# Nanobody variants against a Xanthomonas YezG family immunity protein

The target was a YezG family immunity protein from Xanthomonas, possibly a single domain of it.

Target sequence: MKSDNEIYNEIASILVDAAPADAEKLKINAEMKHGDDHCKSVYYYENKDGHEDWFIPNGKDINEKIMDLLIDLRRYFRLNNLFKDGSPWVAISMVIDINKSKVYSDFFYE

Starting nanobody, numbered sequentially along the chain: QVQLVESGGGLVQTGGSLRLSCAASGRTDKLATAGWFRQAPGKEREFVSSILLNTGLTFYANSVKGRFTISRDNAKNTVYLQMNSLKAEDTAVYYCAATNRFNLDPYSEEGYAYWGQGTQVTVSS

Predicted structure:
Amino acid sequence: MKSDNEIYNEIASILVDAAPADAEKLKINAEMKHGDDHCKSVYYYENKDGHEDWFIPNGKDINEKIMDLLIDLRRYFRLNNLFKDGSPWVAISMVIDINKSKVYSDFFYE
Amino acid sequence: QVQLVESGGGLVQTGGSLRLSCAASGRTDKLATAGWFRQAPGKEREFVSSILLNTGLTFYANSVKGRFTISRDNAKNTVYLQMNSLKAEDTAVYYCAATNRFNLDPYSEEGYAYWGQGTQVTVSS
Repeated sequence: MKSDNEIYNEIASILVDAAPADAEKLKINAEMKHGDDHCKSVYYYENKDGHEDWFIPNGKDINEKIMDLLIDLRRYFRLNNLFKDGSPWVAISMVIDINKSKVYSDFFYE
Repeated sequence: QVQLVESGGGLVQTGGSLRLSCAASGRTDKLATAGWFRQAPGKEREFVSSILLNTGLTFYANSVKGRFTISRDNAKNTVYLQMNSLKAEDTAVYYCAATNRFNLDPYSEEGYAYWGQGTQVTVSS
């Protein structure tokens, strides 16, 4: 089973490759609800000039790949008893700072 | 059961600066996102900026990016909008907004459940 850090890094790698070439920061908001059968995601980038916009990831099945990784991440939390108050998170916000090679995540619980 | 109160509006000259505050009260412990919208006379209300309260992740309308900065002080349940290099087109009523639900699209006013009454910002030559 992949660790949480391995999952974060894989998400970041996929999104960096799928983002506009001039992106320096990526942001993802993803909502999964309680099931493992759907995920709504919105992706944003920021370039060096400070321009920020949403984007459609360039590549095949990016939304499905990201969803599968988020399912794995939630499974990791479940198996390691990492959920707040024992209830699964239903959404995640991630920031990928490409220049600093850092990933930040925040989880939303109902 | 969240009340939002804006303050800090006023009259300022072009090129000047102003800092808006939005104080939240009530059941603020579950607030997830806060933001600022503005409405100029005769225009639709438009997005200015937002912040995810847990991480500090920010979003900006491109028309204000580089000039405006959103920030938060979670201990005071307060969100700020620092507005620099003000232009006449920034003249508007500025509204604070917030939500306790996950906001998939922070740019859209539809995701915000709570709204303040607004504070007037007027930029003159």

All structures and binding effects described here were computed, and none was measured.

## Asn54→Tyr

Asn54, in the binder's CDR2, only grazed target Asp106. Replacing it with tyrosine was predicted to impair binding. The ring packed against target Phe108 instead, a contact that apparently did not repay the cost of a bulky residue in this loop. The starting design remained the running best.

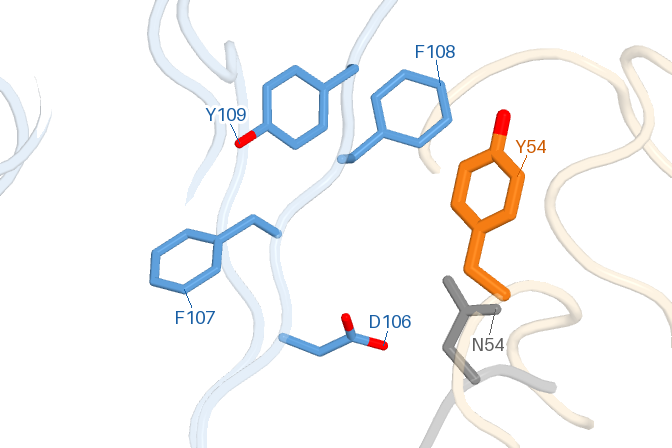
Asn54→Tyr near target Asp106, Phe107, Phe108 and Tyr109, with the old side chain in gray, the new one in orange and target residues in blue. Here and below, any dashes link polar atoms that lie close in one sampled model; only those that persist from model to model count as bonds in the text.

## Phe59→Tyr

The binder's CDR2 residue Phe59 lay against target Lys27 and Tyr44. With tyrosine there, computed binding went up. The ring kept that packing and added a hydrogen bond to target Asn29, probably because the new hydroxyl could reach the amide without displacing the ring. This mutant became the running best.

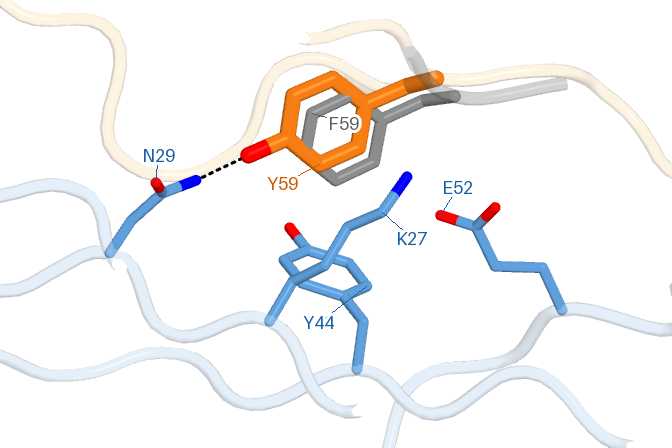
Phe59→Tyr with target Lys27, Asn29, Tyr44 and Glu52.

## Tyr107→Arg

In CDR3, binder Tyr107 packed against target Tyr44 and Glu52 and hydrogen-bonded to the latter. Arginine left computed binding essentially unchanged. It still rested on Tyr44 and formed a salt bridge with Glu52, which suggested an even trade between polar partners for the carboxylate. Tyr107 was retained.

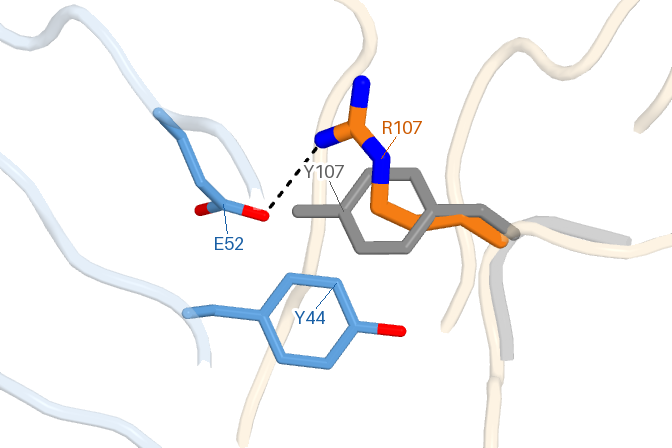
Tyr107→Arg beside target Tyr44 and Glu52.

## Asp105→Thr

Binder Asp105, also in CDR3, formed a hydrogen bond with target Tyr44. The predicted effect of threonine was neutral. It only brushed target Val42 and Tyr44, but the backbones of binder Tyr60 and Leu104 gained hydrogen bonds to target Glu52 and Tyr44, respectively, perhaps offsetting the loss. The change was not kept.

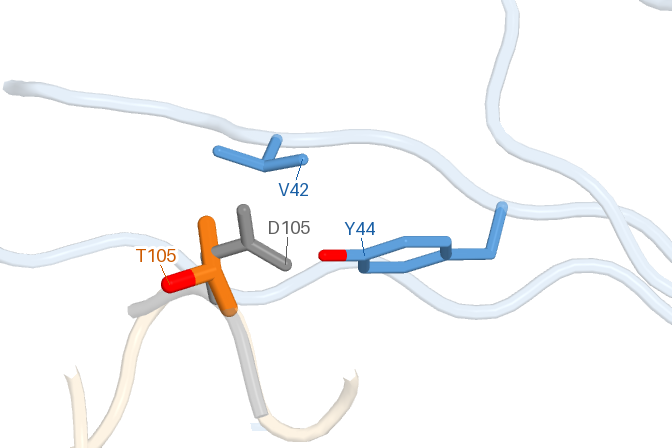
Asp105→Thr beside target Val42 and Tyr44.

## Leu104→Phe

The binder's CDR3 residue Leu104 sat against target strand residues Asn29, Ala30, Lys40, Ser41 and Val42, with its backbone hydrogen-bonded to Asn29. Phenylalanine was predicted to impair binding severely, and the mutant could not be placed reliably on the target. A rigid ring was probably a poor match for a space that suited branched leucine.

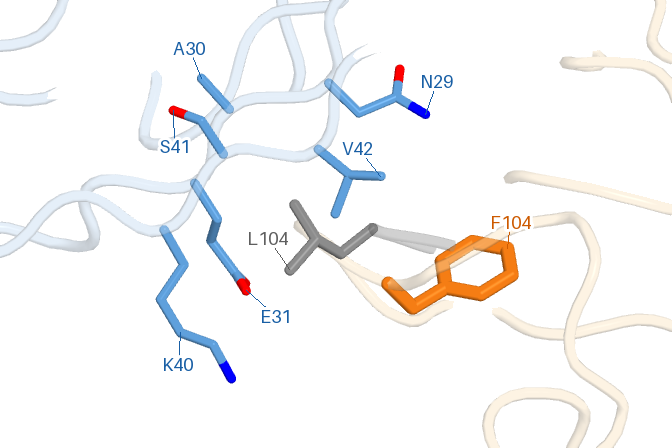
Leu104→Phe, with the mutant laid onto the earlier design's pose, among target Asn29, Ala30, Glu31 and Lys40 to Val42.

## Phe102→Ile/Leu104→Tyr

This mutant altered both Leu104 and its CDR3 neighbor Phe102, whose ring contacted target Asn29, Ala30, Glu31, Ala91, Ile92 and Phe108. Computed binding fell sharply, leaving no dependable model of the complex. Tyrosine may have fitted as poorly as phenylalanine at 104, and isoleucine offered less surface at 102, but their effects could not be separated.

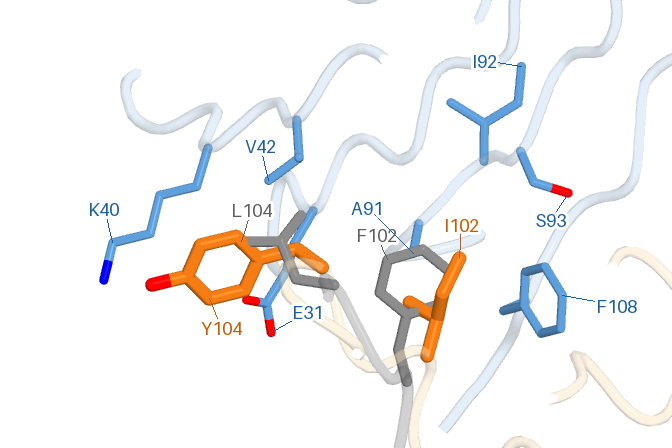
Phe102→Ile/Leu104→Tyr near target Glu31, Lys40, Val42, Ala91, Ile92, Ser93 and Phe108.

## Thr55→Ser

Thr55, in the binder's CDR2, packed against target Asp106. The predicted effect of serine was positive. It preserved the packing and also hydrogen-bonded to Asp106; losing the methyl group may have freed the hydroxyl to turn toward the carboxylate. Ser55 joined Tyr59 in the running best.

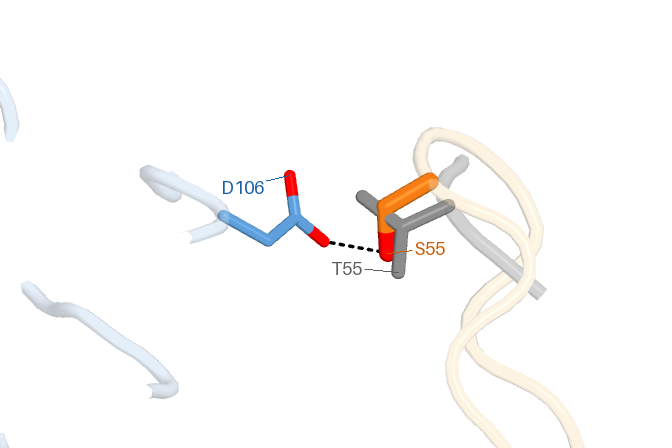
Thr55→Ser next to target Asp106.

## Tyr59→Ser/Leu104→Ser

Serine replaced both binder Tyr59, which touched target Lys27 and hydrogen-bonded to Asn29, and binder Leu104, which packed on Asn29 and Lys40 through Val42. The predicted effect was strongly negative, and the binding mode became uncertain. Both changes removed substantial packing surface, so either could have been responsible.

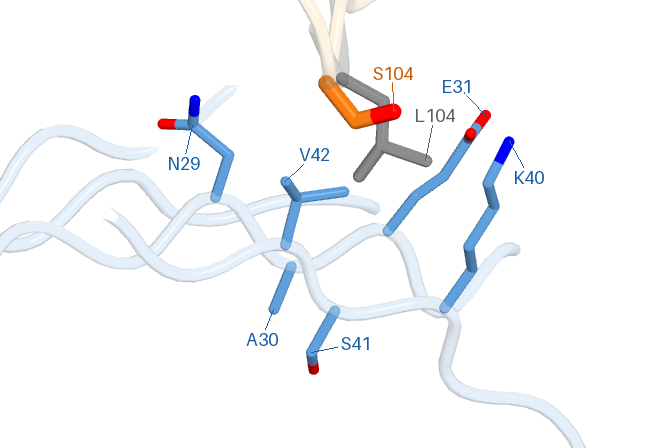
The Leu104→Ser change among target Asn29, Ala30, Glu31 and Lys40 to Val42.

## Phe102→Gly

Binder Phe102 spanned the target patch formed by Asn29 to Glu31, Ala91, Ile92 and Phe108. With glycine in its place, computed binding dropped steeply and no trustworthy pose emerged. Removing the side chain presumably left this patch uncovered and may also have loosened CDR3.

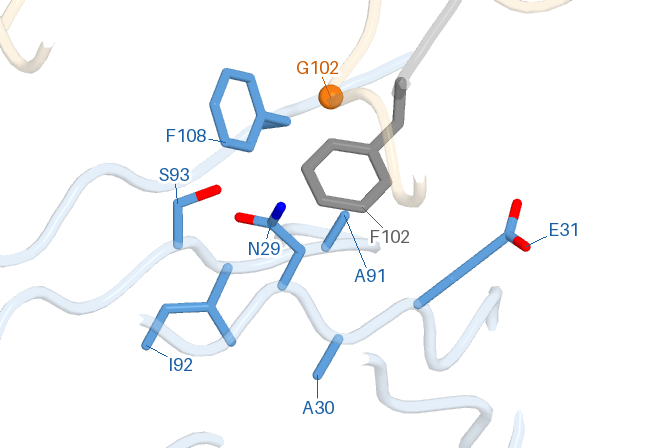
Phe102→Gly with target Asn29 to Glu31, Ala91 to Ser93 and Phe108.

## Ser55→Asp/Leu57→Thr

In the binder's CDR2, Ser55 hydrogen-bonded to target Asp106, and Leu57 packed against target Val95. Changing them to aspartate and threonine was predicted to impair binding greatly. The nanobody adopted a different pose, with Asp55 against target Asn99 and Thr57 lacking a stable partner. Repulsion between Asp55 and target Asp106, reduced hydrophobic contact with Val95, or both could have driven the move.

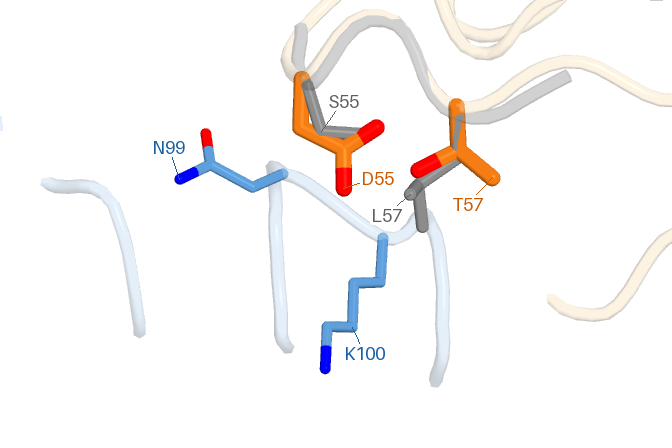
Ser55→Asp/Leu57→Thr near target Asn99 and Lys100, with the old binder laid onto the new pose.

## Tyr59→Phe/Phe102→Tyr

This mutant removed the hydroxyl from binder Tyr59, the partner of target Asn29, and added one to binder Phe102, which lay against target Ala91, Ile92 and Phe108. Computed binding went down markedly. Phe59 packed on target Lys27 and Tyr44 without bonding to Asn29, while Tyr102 hydrogen-bonded to target Asn29, Ser93 and the Ile92 backbone. Reversing the earlier gain at 59 probably contributed, and the new bonds may not have repaid the cost of burying a hydroxyl at 102.

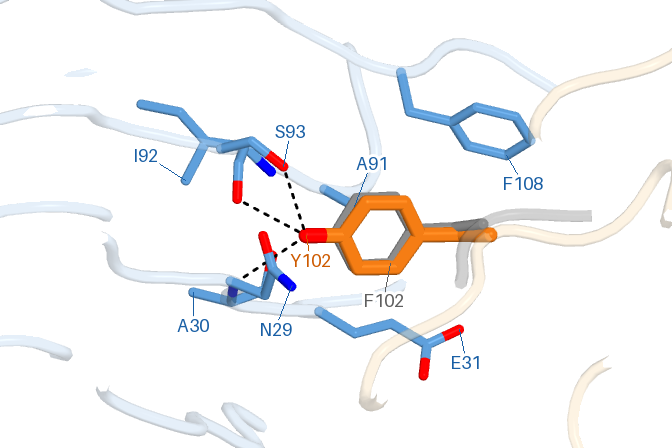
The Phe102→Tyr change with target Asn29 to Glu31, Ala91 to Ser93 and Phe108.

## Phe102→Thr

Threonine was substituted for the binder ring that lay between target Asn29 to Glu31 and Ala91, Ile92 and Phe108. The predicted effect was large and negative, with no well-defined complex. As with glycine, the side chain was probably too small to cover the patch.

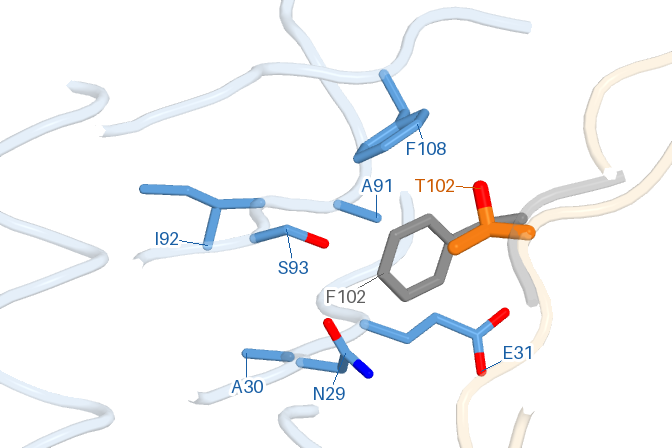
Phe102→Thr with target Asn29 to Glu31, Ala91 to Ser93 and Phe108.

## Asp105→Ser

Binder Asp105, hydrogen-bonded to target Tyr44, was changed to serine. This was predicted to impair binding. Serine made only marginal contact with target Val42 and Tyr44. Threonine had lost the same bond without penalty, so the difference may have lain in the compensating backbone bonds, which did not appear with serine.

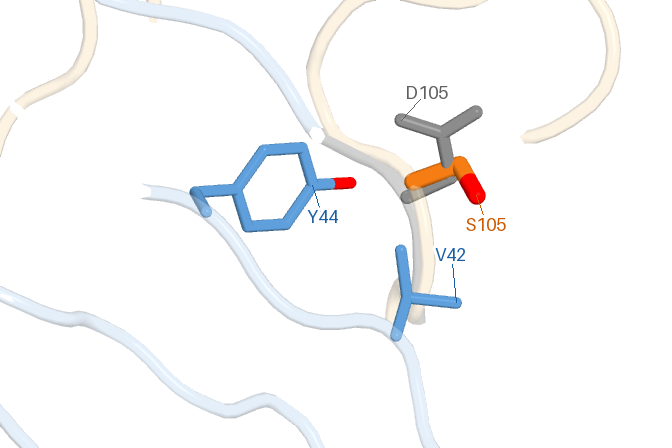
Asp105→Ser beside target Val42 and Tyr44.

## Leu57→His

Binder Leu57 made a hydrophobic contact with target Val95. Histidine sent computed binding down sharply, although it still touched Val95 and also reached target Tyr104. The contacts alone did not explain the loss; a polar, planar ring may have been a poor substitute for an aliphatic chain against valine.

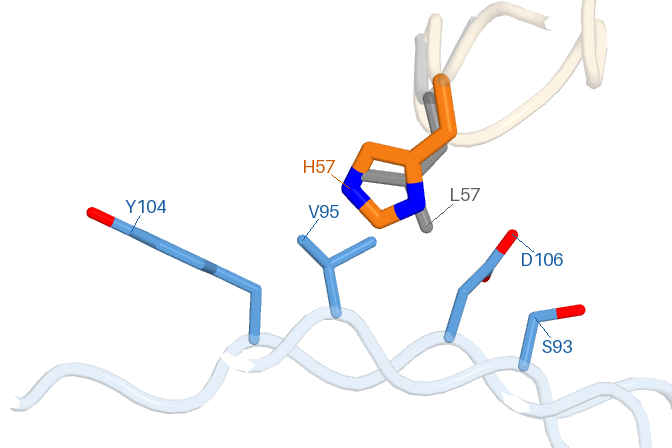
Leu57→His near target Ser93, Val95, Tyr104 and Asp106.

## Phe102→Trp/Leu104→Ala

Here binder Phe102, against target Ala91, Ile92 and Phe108, was enlarged, while binder Leu104, against target Lys40 to Val42, was shortened. The pair was predicted to impair binding severely and yielded no credible docking arrangement. Extra bulk at one site apparently could not replace bulk removed from the other, though neither change was tested alone.

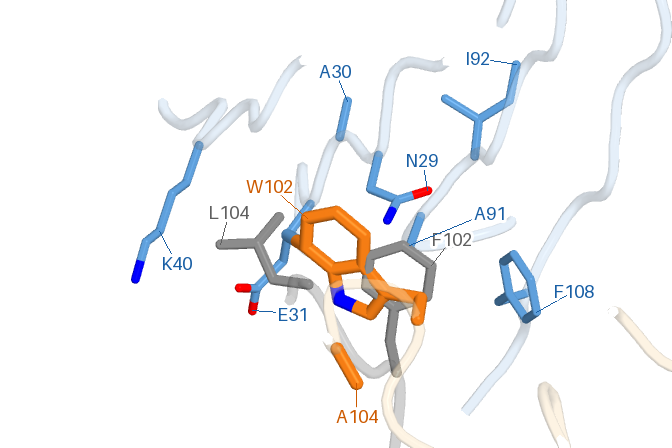
Phe102→Trp/Leu104→Ala with target Asn29 to Glu31, Lys40, Ala91, Ile92 and Phe108.

## Asn54→Glu/Tyr59→Phe

In the running best, binder Asn54 hydrogen-bonded to target Asp106, and binder Tyr59 to target Asn29. With glutamate and phenylalanine in their places, the predicted effect was strongly negative. Both bonds disappeared: Glu54 only skimmed target Lys84, and Phe59 packed on target Lys27 and Tyr44. Repulsion between Glu54 and Asp106 may have compounded the loss of the hydroxyl at 59.

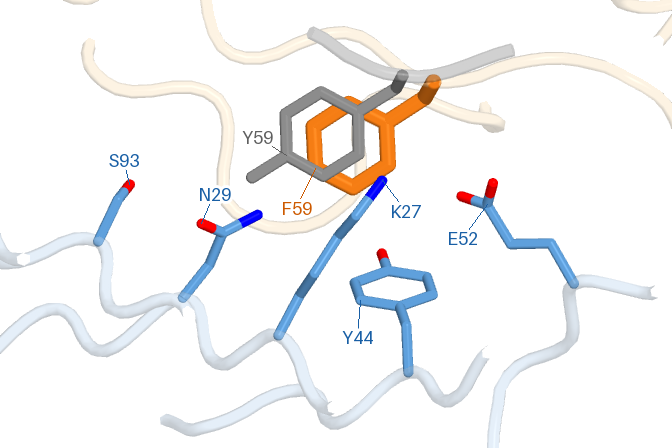
The Tyr59→Phe change with target Lys27, Asn29, Tyr44, Glu52 and Ser93.

## Leu57→Ile/Asn103→Leu

Binder Leu57 rested on target Val95, whereas Asn103 in CDR3 scarcely reached target Asn29. Isoleucine and leucine, respectively, were together predicted to improve binding. Their own contacts matched those of the old residues, but others shifted. Binder Leu104 gained packing on target Ala30 and a backbone hydrogen bond to Tyr44, and the backbone of binder Tyr60 bonded to target Glu52. Binder Lys65 and Asp105 lost hydrogen bonds to target Gly50 and Tyr44, respectively. A subtle reseating of the nanobody may explain the gain, which could not be assigned to either change. Both entered the running best.

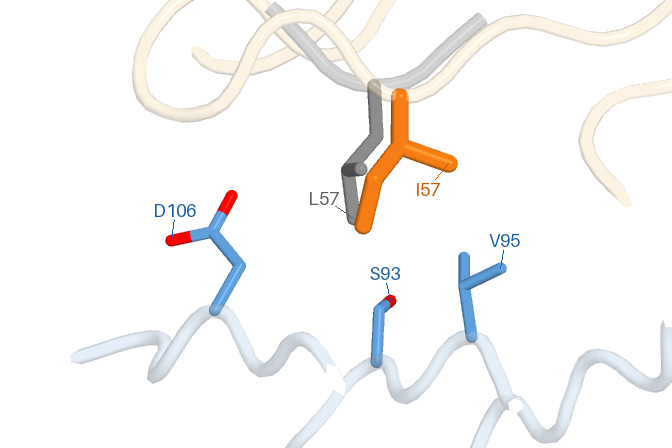
The Leu57→Ile change near target Ser93, Val95 and Asp106.

## Tyr59→Asn/Phe102→Leu

Binder Tyr59 contacted target Lys27 and Asn29, and binder Phe102 covered the patch from target Asn29 to Phe108's ring. Replacing them with asparagine and leucine lowered computed binding greatly. Asn59 hydrogen-bonded to Lys27 but no longer to Asn29. Leu102 kept much of the packing and reached target Ser93, but lost Ala30 and Glu31. New contacts elsewhere, including binder Leu52 on target Phe108, seemingly could not make up for removing both aromatic rings.

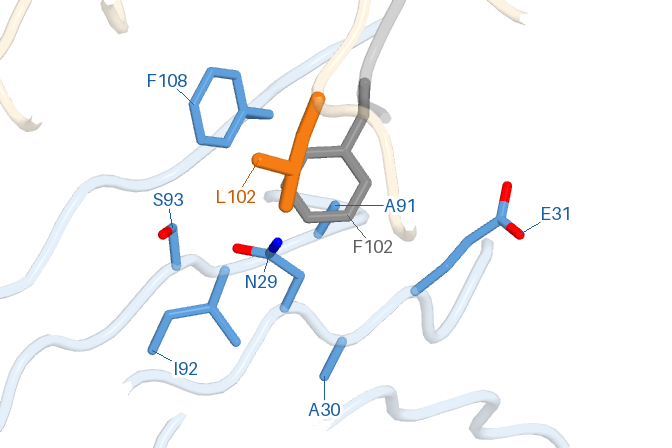
The Phe102→Leu change with target Asn29 to Glu31, Ala91 to Ser93 and Phe108.

## Ala32→Val/Asn54→Ser

Ala32, in the binder's CDR1, packed against target Phe108, and binder Asn54 hydrogen-bonded to target Asp106. The predicted effect of valine and serine at these positions was negative. Both interactions persisted, and the backbone of binder Ser55 gained a bond to Asp106, so the contacts did not account for the decline. Neither change was kept.

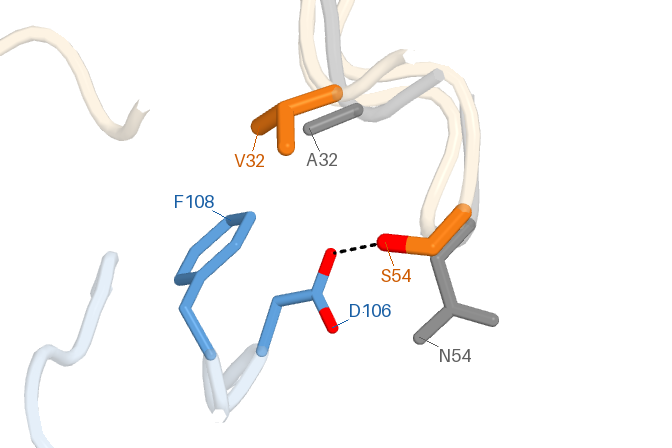
Ala32→Val/Asn54→Ser beside target Asp106 and Phe108.

## Final design

The best design overall carried Thr55→Ser/Leu57→Ile/Phe59→Tyr/Asn103→Leu. It was predicted to bind far better than the starting nanobody, and its interface was modelled with confidence.

Final sequence: QVQLVESGGGLVQTGGSLRLSCAASGRTDKLATAGWFRQAPGKEREFVSSILLNSGITYYANSVKGRFTISRDNAKNTVYLQMNSLKAEDTAVYYCAATNRFLLDPYSEEGYAYWGQGTQVTVSS

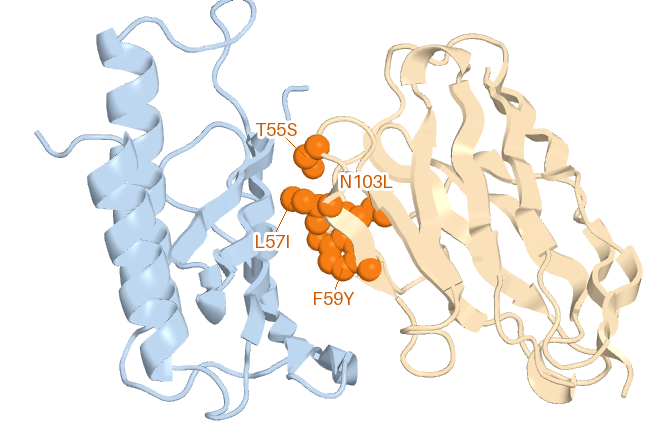
The whole final complex, with the target in pale blue, the binder in pale orange and side chains that differ from the start as orange spheres.

## What the predictions favored

The predictions favored a binder that covered the target's strands with closely fitted hydrophobic side chains in CDR3: phenylalanine at 102 against target Ala91, Ile92 and Phe108, and leucine at 104 against target Asn29, Lys40 and Val42. Every mutant altering either position suffered a large predicted loss, although many carried a second change.

In CDR2, the preferred residues were tyrosine at 59 to bond with target Asn29, an aliphatic side chain at 57 against target Val95, and small neutral hydrogen-bond donors, Asn54 and Ser55, facing target Asp106. Isoleucine at 57 was favored together with leucine at 103. Binder Tyr107 could give way to arginine beside target Glu52, and Asp105 to threonine but not serine. Framework Lys65, which was never varied, formed salt bridges with target Glu46 and Glu52.

The predictions argued against shrinking binder positions 102 or 104, and against placing a ring at 104, histidine at 57 or tyrosine at 54. Less directly, they disfavored acidic residues near target Asp106. Added hydrogen bonds were favored where they preserved existing packing, but extra contacts alone did not ensure better computed binding.